User: The target is a DUF1428 domain-containing protein from Rhodobacterales, and the binder is an antibody Fv.

Target: MSYFQIAIIPVPTAQKEAYLRVSTGMAPFFKEFGALQVFEGWGAFVPPGEVTSLPMAVQLGPDETVVTSFIEWPDMASAEACMTAMETDERIAALGDMPFDGKRMIFGTFETLLKA

Starting design: VH: QVQLVESGGGVVRPGRSLRLSCAASGFTFSKTAMNWVRQAPGKGLEWVAYINASGVKKYYRDSVKGRFTISRDDSKNTLYLQMNSLRTEDTAVYYCARASMGSGVLPGSLGAIDVWGLGTTVTVSS VL: DIVMTQSPLSLSVTPGEPASISCRSSQSLRLFSTLSGLDWYLQKPGHSPQLLIYLGSKRFSGVPDRFSGSGSGTEYTLKISRVEAEDVGVYYCMQRYEAPITFGQGTKLEIK

Predicted starting complex, target first:
Amino acid sequence: MSYFQIAIIPVPTAQKEAYLRVSTGMAPFFKEFGALQVFEGWGAFVPPGEVTSLPMAVQLGPDETVVTSFIEWPDMASAEACMTAMETDERIAALGDMPFDGKRMIFGTFETLLKA
Amino acid sequence: QVQLVESGGGVVRPGRSLRLSCAASGFTFSKTAMNWVRQAPGKGLEWVAYINASGVKKYYRDSVKGRFTISRDDSKNTLYLQMNSLRTEDTAVYYCARASMGSGVLPGSLGAIDVWGLGTTVTVSS
Amino acid sequence: DIVMTQSPLSLSVTPGEPASISCRSSQSLRLFSTLSGLDWYLQKPGHSPQLLIYLGSKRFSGVPDRFSGSGSGTEYTLKISRVEAEDVGVYYCMQRYEAPITFGQGTKLEIK
Repeated sequence: MSYFQIAIIPVPTAQKEAYLRVSTGMAPFFKEFGALQVFEGWGAFVPPGEVTSLPMAVQLGPDETVVTSFIEWPDMASAEACMTAMETDERIAALGDMPFDGKRMIFGTFETLLKA
Repeated sequence: QVQLVESGGGVVRPGRSLRLSCAASGFTFSKTAMNWVRQAPGKGLEWVAYINASGVKKYYRDSVKGRFTISRDDSKNTLYLQMNSLRTEDTAVYYCARASMGSGVLPGSLGAIDVWGLGTTVTVSS
Repeated sequence: DIVMTQSPLSLSVTPGEPASISCRSSQSLRLFSTLSGLDWYLQKPGHSPQLLIYLGSKRFSGVPDRFSGSGSGTEYTLKISRVEAEDVGVYYCMQRYEAPITFGQGTKLEIK
């Protein structure tokens, strides 16, 4: 069984191109460490909610878009090795600052229960 | 080779100002977050301030907020700390400190400090 | 602010024997799986600090394998399997999970 990571990220709407450039640079790095799939999604229809919602969870601002990042891993060790290597890799440093507020990013890692 | 060299320390009276500089070499300074860390005589390490690669995000320890300003000049590969309204408790060796290269990528992480300068001494006494 | 508490604050070790230093945080520093926003530094007498262990357990480049870091959540340990004379100095844990970045008080290691 695989594992996957999901992040929900409040990204300034004006920074869509910057987000794509960074994601495009990072994807080969994830694949090098064995990522099975990498998806990056730009919010198309994300309901504002009443009790809770993706916008509420990330304290989305008026000029921001909800973004999701999905990375599937064959095992937790591969994901850990990737995150460890990112700490010191010059290729990651070359991407510069992330075009979003990392403090409001939420994320989790899940054991895959069903993949169809 | 990676190097960080601080300057601008000295002896000043309380209430005065100093500006510390840190010359960086051997790495792409403009892509790297930076810190200032200080150490009072005979005491432990104390983080002072952080600035991200773009210079947009800055964080300060509470005791220096409003008095100290961290800044960077990427064209000169130089980090700065402007210290205003100095107090005797600001007396310390001040280290320029590089955040690890992947800092800000891992969720909830500011990075390790993987390179330290030699330090510059600031003494605030009446 | 995350409070970092080290123990012991001082220790004296016979060369060739092991040493162990503990660090406790006032909240979890866990980032992912076994990785934590907790680093260990050594400041040798008269020198700037140097990074030993990052992410709770990873040895920094050039650090001898006699140094190891372990722990998760709120409790972390630095171990030196066989202390050498060059290991003398003050050891600090540091959390970089969130601002403000905070250090432990330091542990002075001396040779008997």

Where does the antibody sit?

Model: It covers the mostly helical target stretch from M76 to A94, the loop around D97 and nearby strand residues. VH CDR-H3 surrounds target E87, VH CDR-H2 meets D97, and VL CDR-L1 lies over E80 and M83. Numbering is sequential along each chain, and residues without a VH or VL label are the target's. All structures and binding effects here come from a computer model's assessment of the interface, not from measurement.

User: What does VH A112->S do?

Model: It is predicted to be neutral. In CDR-H3, the alanine grazes E87, while the serine hydrogen-bonds to it through the backbone, which needs no particular side chain. The start remains the working design.

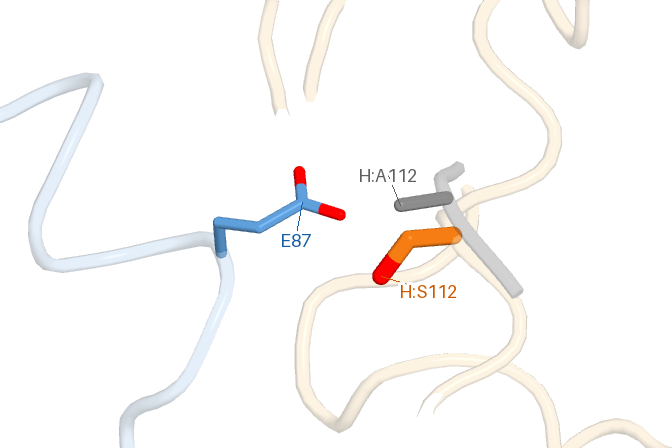
VH A112->S beside target E87, with the old side chain gray, the new one orange and target residues blue. In every panel, a dashed line is a polar contact in that particular model; some don't hold up in repeat predictions, and the text doesn't count them.

User: How about VH Y59->K with VL S33->T and VL R96->I?

Model: Predicted affinity falls sharply. Originally, VH Y59 brushes K103, VL S33 hydrogen-bonds to E80, and VL R96 forms a salt bridge with E87. The mutant cannot be placed reliably, so its contacts offer no explanation.

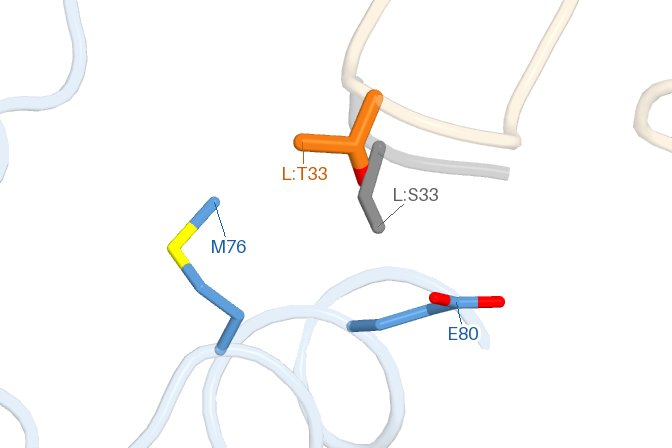
VL S33->T with target M76 and E80.

User: And VH V105->F, VH P107->I and VL L35->N together?

Model: This mutant is predicted to bind far more weakly. VH F105 adds M26 and I92 to the valine's contacts with M86 and M98, VH 107 moves from M105 to G102 and K103, and VL 35 trades contact with E80 for a hydrogen bond to T84. The antibody shifts, losing hydrogen bonds to D97 and E87. Extra bulk in CDR-H3 may displace it, but no substitution is isolated.

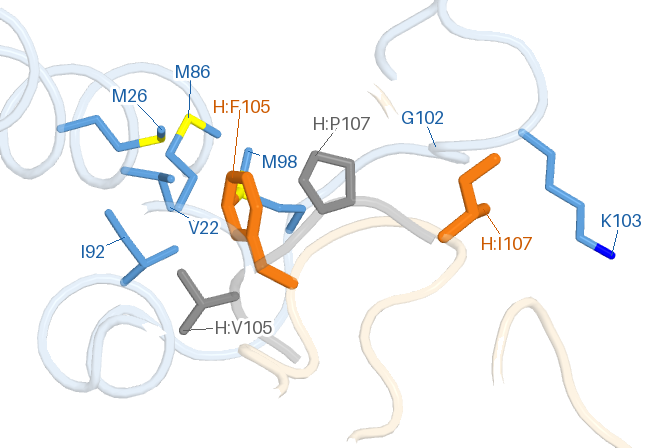
VH V105->F and VH P107->I near target M26, M86, I92, M98 and K103, with the old binder laid onto the new pose.

User: What happens with VL Y54->H?

Model: Predicted affinity holds steady. This framework tyrosine rests against E87 and T88, and histidine keeps only E87, suggesting that its T88 contact is dispensable.

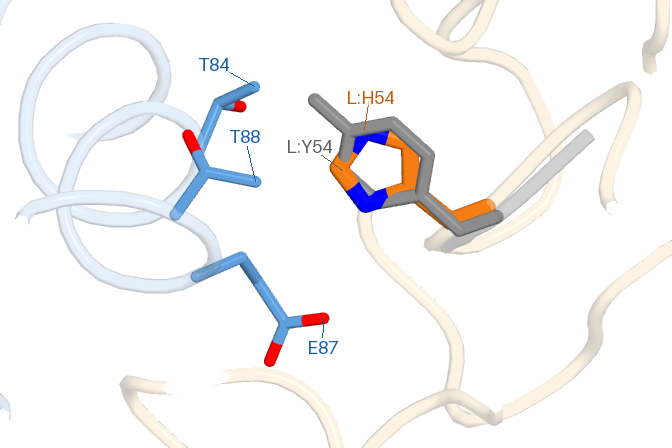
VL Y54->H with target T84, E87 and T88.

User: Suppose VH L106->V comes with VL S33->H and VL Y54->S?

Model: The combination is predicted to be neutral. VH 106 still touches M83, VL 33 exchanges its E80 hydrogen bond for contact with M76, and VL 54 loses its hold on the target. Gains and losses could be cancelling.

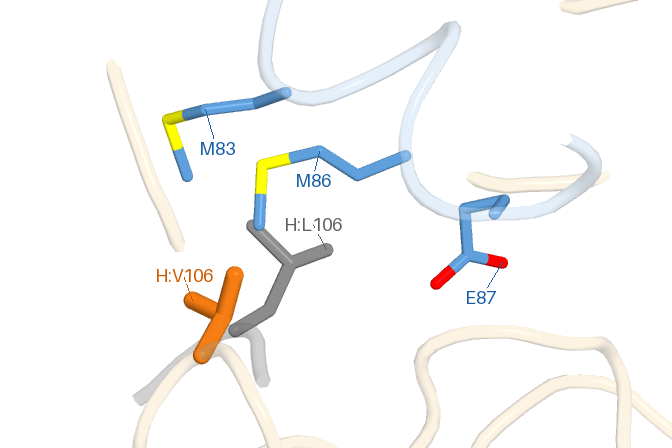
VH L106->V with target M83, M86 and E87.

User: What about VL R96->H alone?

Model: It is predicted to bind about as tightly. The CDR-L3 salt bridge to E87 gives way to a glancing contact, while hydrogen bonds to D97 and E80 appear elsewhere. The bridge seems not to be essential.

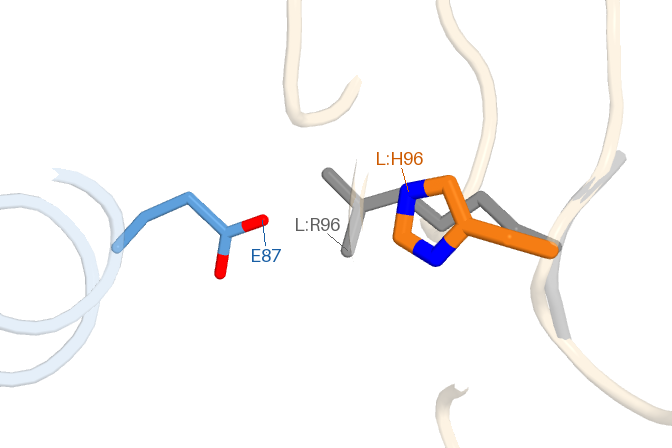
VL R96->H with target E87.

User: And VH K57->Y, VH G102->I and VL R96->Y?

Model: Together they are predicted to be strongly deleterious. Beforehand, VH K57 skims F100, D101 and G102, VH G102 bonds backbone to backbone with E87, and VL R96 pairs with that glutamate's charge. No dependable structure emerges afterwards. Replacing the glycine might distort CDR-H3, though either tyrosine could also be responsible.

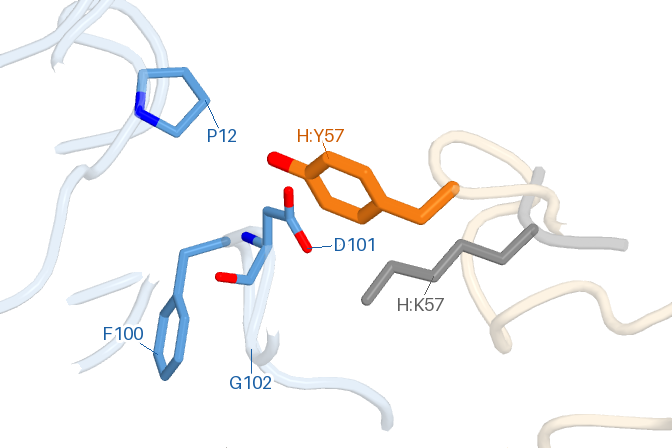
VH K57->Y with target P12, F100, D101 and G102.

User: How does VL T34->R fare?

Model: Predicted affinity is essentially unchanged. Arginine lies along E80 and replaces the threonine's hydrogen bond with a salt bridge. The cost of desolvating and ordering a long charged side chain may offset the attraction.

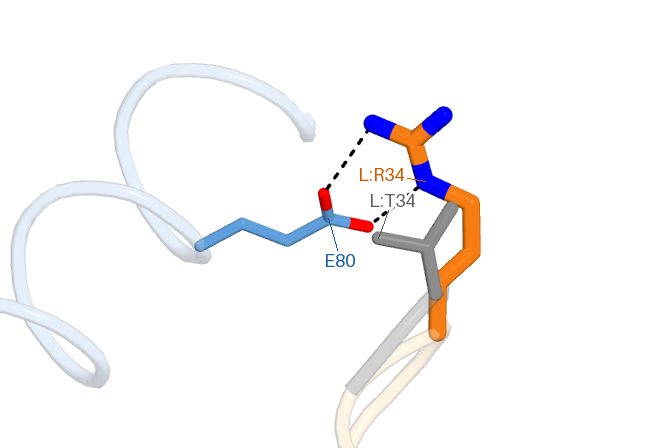
VL T34->R with target E80.

User: What does VH S100->Y do?

Model: The mutant is predicted to bind more weakly, so the start is still the working design. Tyrosine leans on E87 and T88 but gives up the serine's hydrogen bond to E87, and neighbouring VH M101 loses its backbone bond there too. The ring is probably too large for this close polar fit.

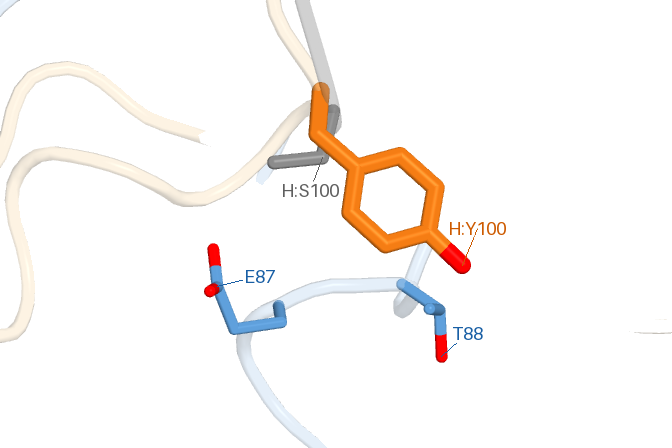
VH S100->Y with target E87 and T88.

User: What about VH K31->F, VH V56->S and VH M101->A?

Model: Predicted affinity rises, and this becomes the working design. VH F31 covers A93 and A94 as the lysine does, plausibly suiting those nonpolar alanines better. VH S56 just reaches D97, where valine has no stable contact. VH A101 keeps the E87 backbone bond and T88 contact while releasing E90 and A93. The gain cannot be assigned to one substitution.

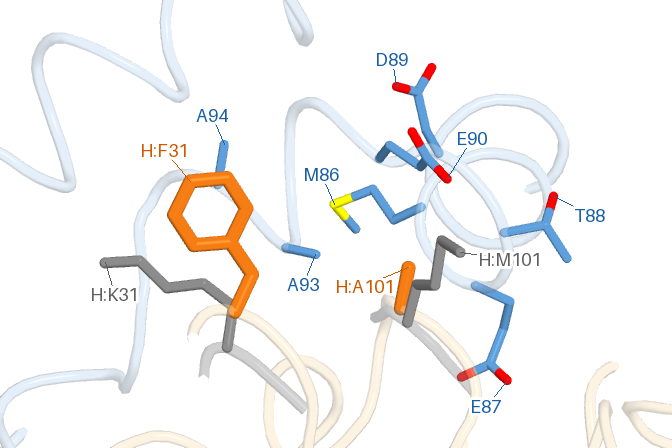
VH M101->A and VH K31->F with target E87, T88, E90, A93 and A94.

User: On that background, how is VH K57->L?

Model: It is predicted to be neutral and is not kept. The CDR-H2 lysine now hydrogen-bonds to the backbone of target F100, whereas leucine makes no lasting contact. That bond may be worth little, or a new one from VH N52 to D97 may compensate.

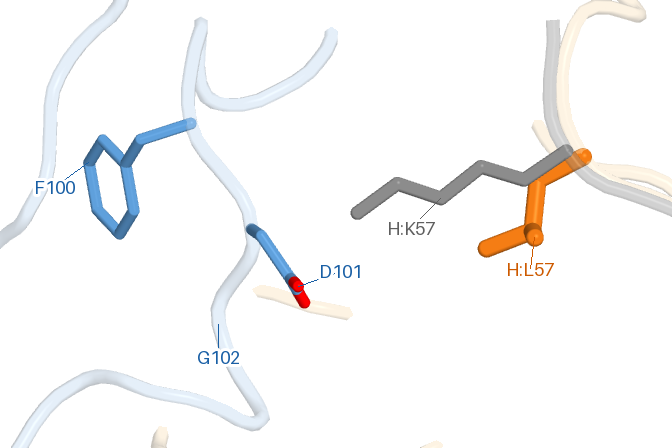
VH K57->L with target F100, D101 and G102.

User: And VL A99->V?

Model: Predicted binding stays about the same. The CDR-L3 alanine only grazes K103 and valine has no consistent partner, so this position looks peripheral.

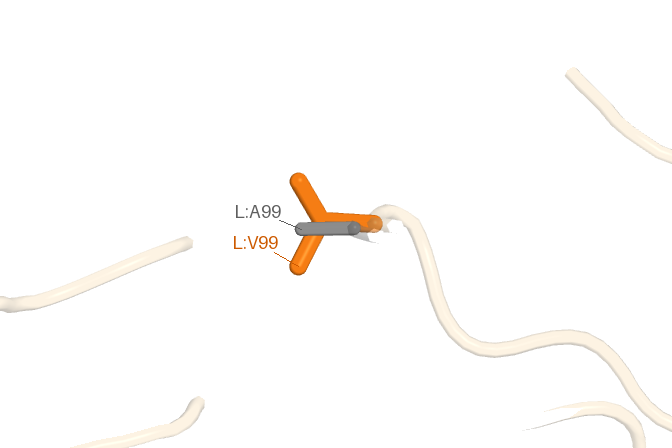
VL A99->V, with no target residue near enough to draw.

User: What comes of VL S33->L?

Model: This mutant is predicted to bind more tightly and becomes the working design. Leucine replaces the hydrogen bond to E80 with packing against M76 and E80. Nearby, VL F32 reaches F107 and VL T34 gains a backbone bond to E80, although VL K58 loses its salt bridge there. A snugger nonpolar fit for CDR-L1 seems to outweigh the polar losses.

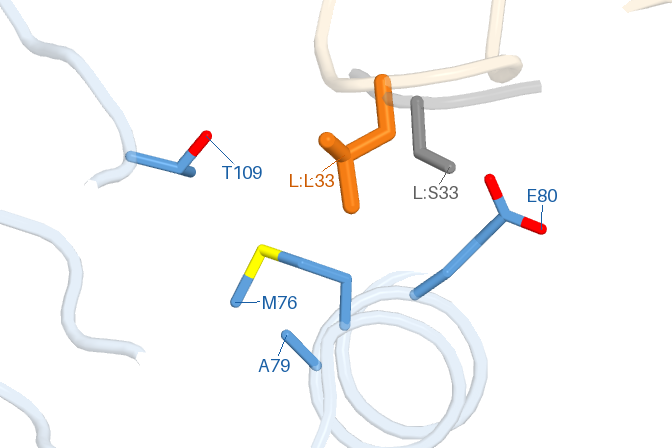
VL S33->L with target M76, A79, E80 and T109.

User: How about VH L106->W, VH G111->H and VL L33->N?

Model: The set is predicted to be deleterious and is dropped. VH W106 extends beyond M83 to Q5 and F107, VH 111 stays at the fringe of E87, and VL N33 touches M76 while hydrogen-bonding to E80. Losing VL L33 may contribute, but the contacts do not clearly explain the decline.

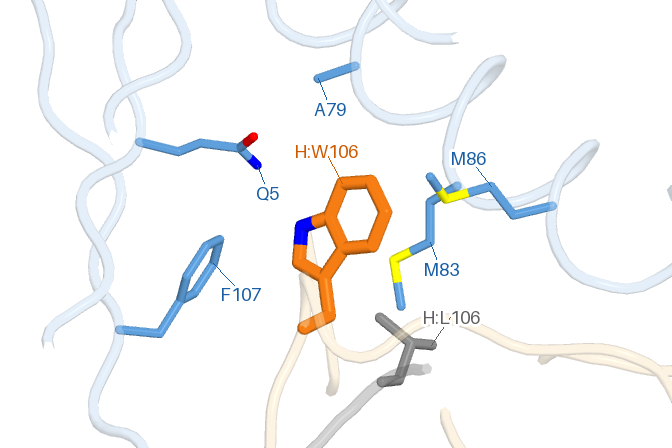
VH L106->W with target Q5, A79, M83, M86 and F107.

User: And VL L35->Y?

Model: Predicted affinity falls steeply, so leucine stays. It nestles against E80 and M83, whereas tyrosine retains only M83. Across the interface, VH A53 and VH S54 lose their backbone bonds to D97, although VH S56 gains a hydrogen bond there. A poorer fit in CDR-L1 may disturb how the whole Fv sits.

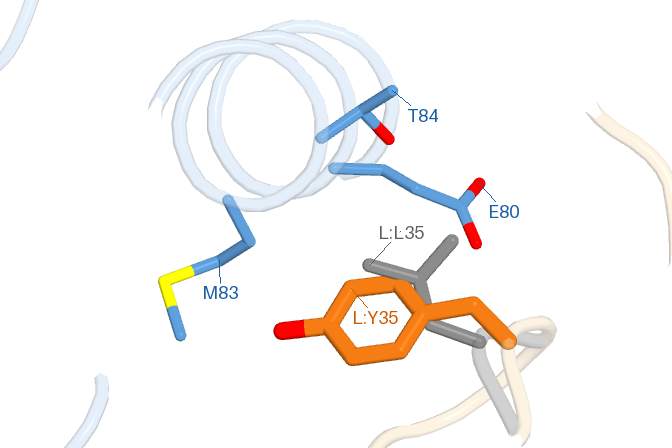
VL L35->Y with target E80, M83 and T84.

User: What does VH T32->R do?

Model: It is predicted to be beneficial and joins the working design. The CDR-H1 threonine has no persistent target contact, while arginine forms a salt bridge with E90. VH K57 also bonds to the backbone of target F100. Arginine's length and charge probably help by engaging an acid beyond threonine's reach.

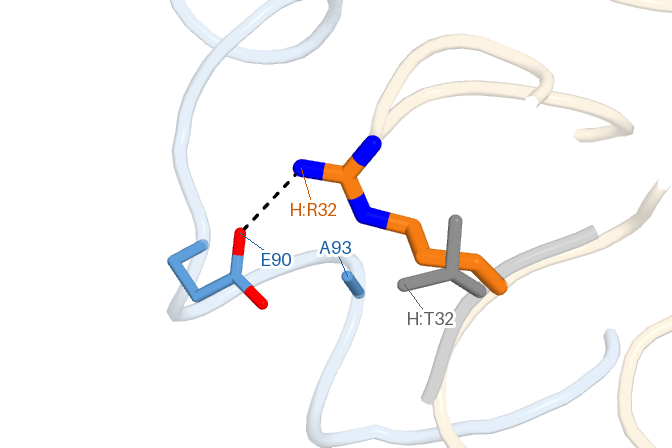
VH T32->R with target E90 and A93.

User: Which design comes out best overall?

Model: The one carrying VH K31->F, VH T32->R, VH V56->S, VH M101->A and VL S33->L. It is predicted to bind far more tightly than the start, with a confidently modelled interface.

Final design: VH: QVQLVESGGGVVRPGRSLRLSCAASGFTFSFRAMNWVRQAPGKGLEWVAYINASGSKKYYRDSVKGRFTISRDDSKNTLYLQMNSLRTEDTAVYYCARASAGSGVLPGSLGAIDVWGLGTTVTVSS VL: DIVMTQSPLSLSVTPGEPASISCRSSQSLRLFLTLSGLDWYLQKPGHSPQLLIYLGSKRFSGVPDRFSGSGSGTEYTLKISRVEAEDVGVYYCMQRYEAPITFGQGTKLEIK

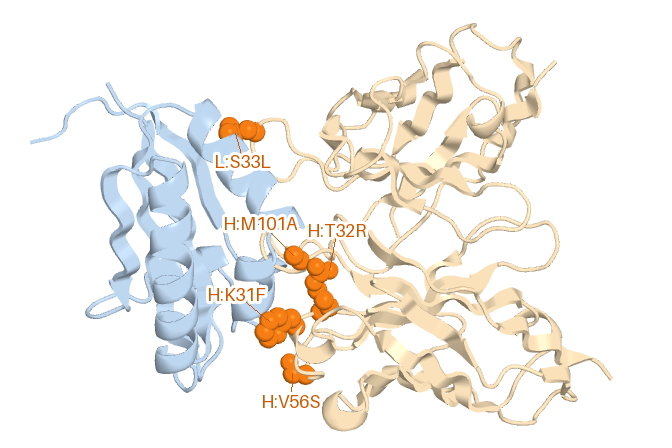
The whole final complex, with the target pale blue, the binder pale orange and side chains that differ from the start as orange spheres.

User: What does this target want from a binder?

Model: The predictions favor hydrogen bonds to its acidic residues, with well-fitted nonpolar side chains alongside. Target E87 is held by the small, polar VH S100 and the backbones of VH A101 and VH G102. Target D97 pairs with VH A53 and VH S54, E80 with a donor at VL 34, and E90 with arginine at VH 32.

For packing, they favor VL F32, VL L33 and VL L35 along the helix from M76 to M83, with the moderately sized VH V105, VH L106 and VH P107 against the target's methionines. VH F31, VH S56 and VH A101 are supported only as a group.

They disfavor tyrosine at VH 100 or VL 35 and, less certainly because the substitutions come in combinations, added bulk elsewhere in CDR-H3. Extra contacts appear to be a poor trade when the backbone bonds to E87 or D97 are lost.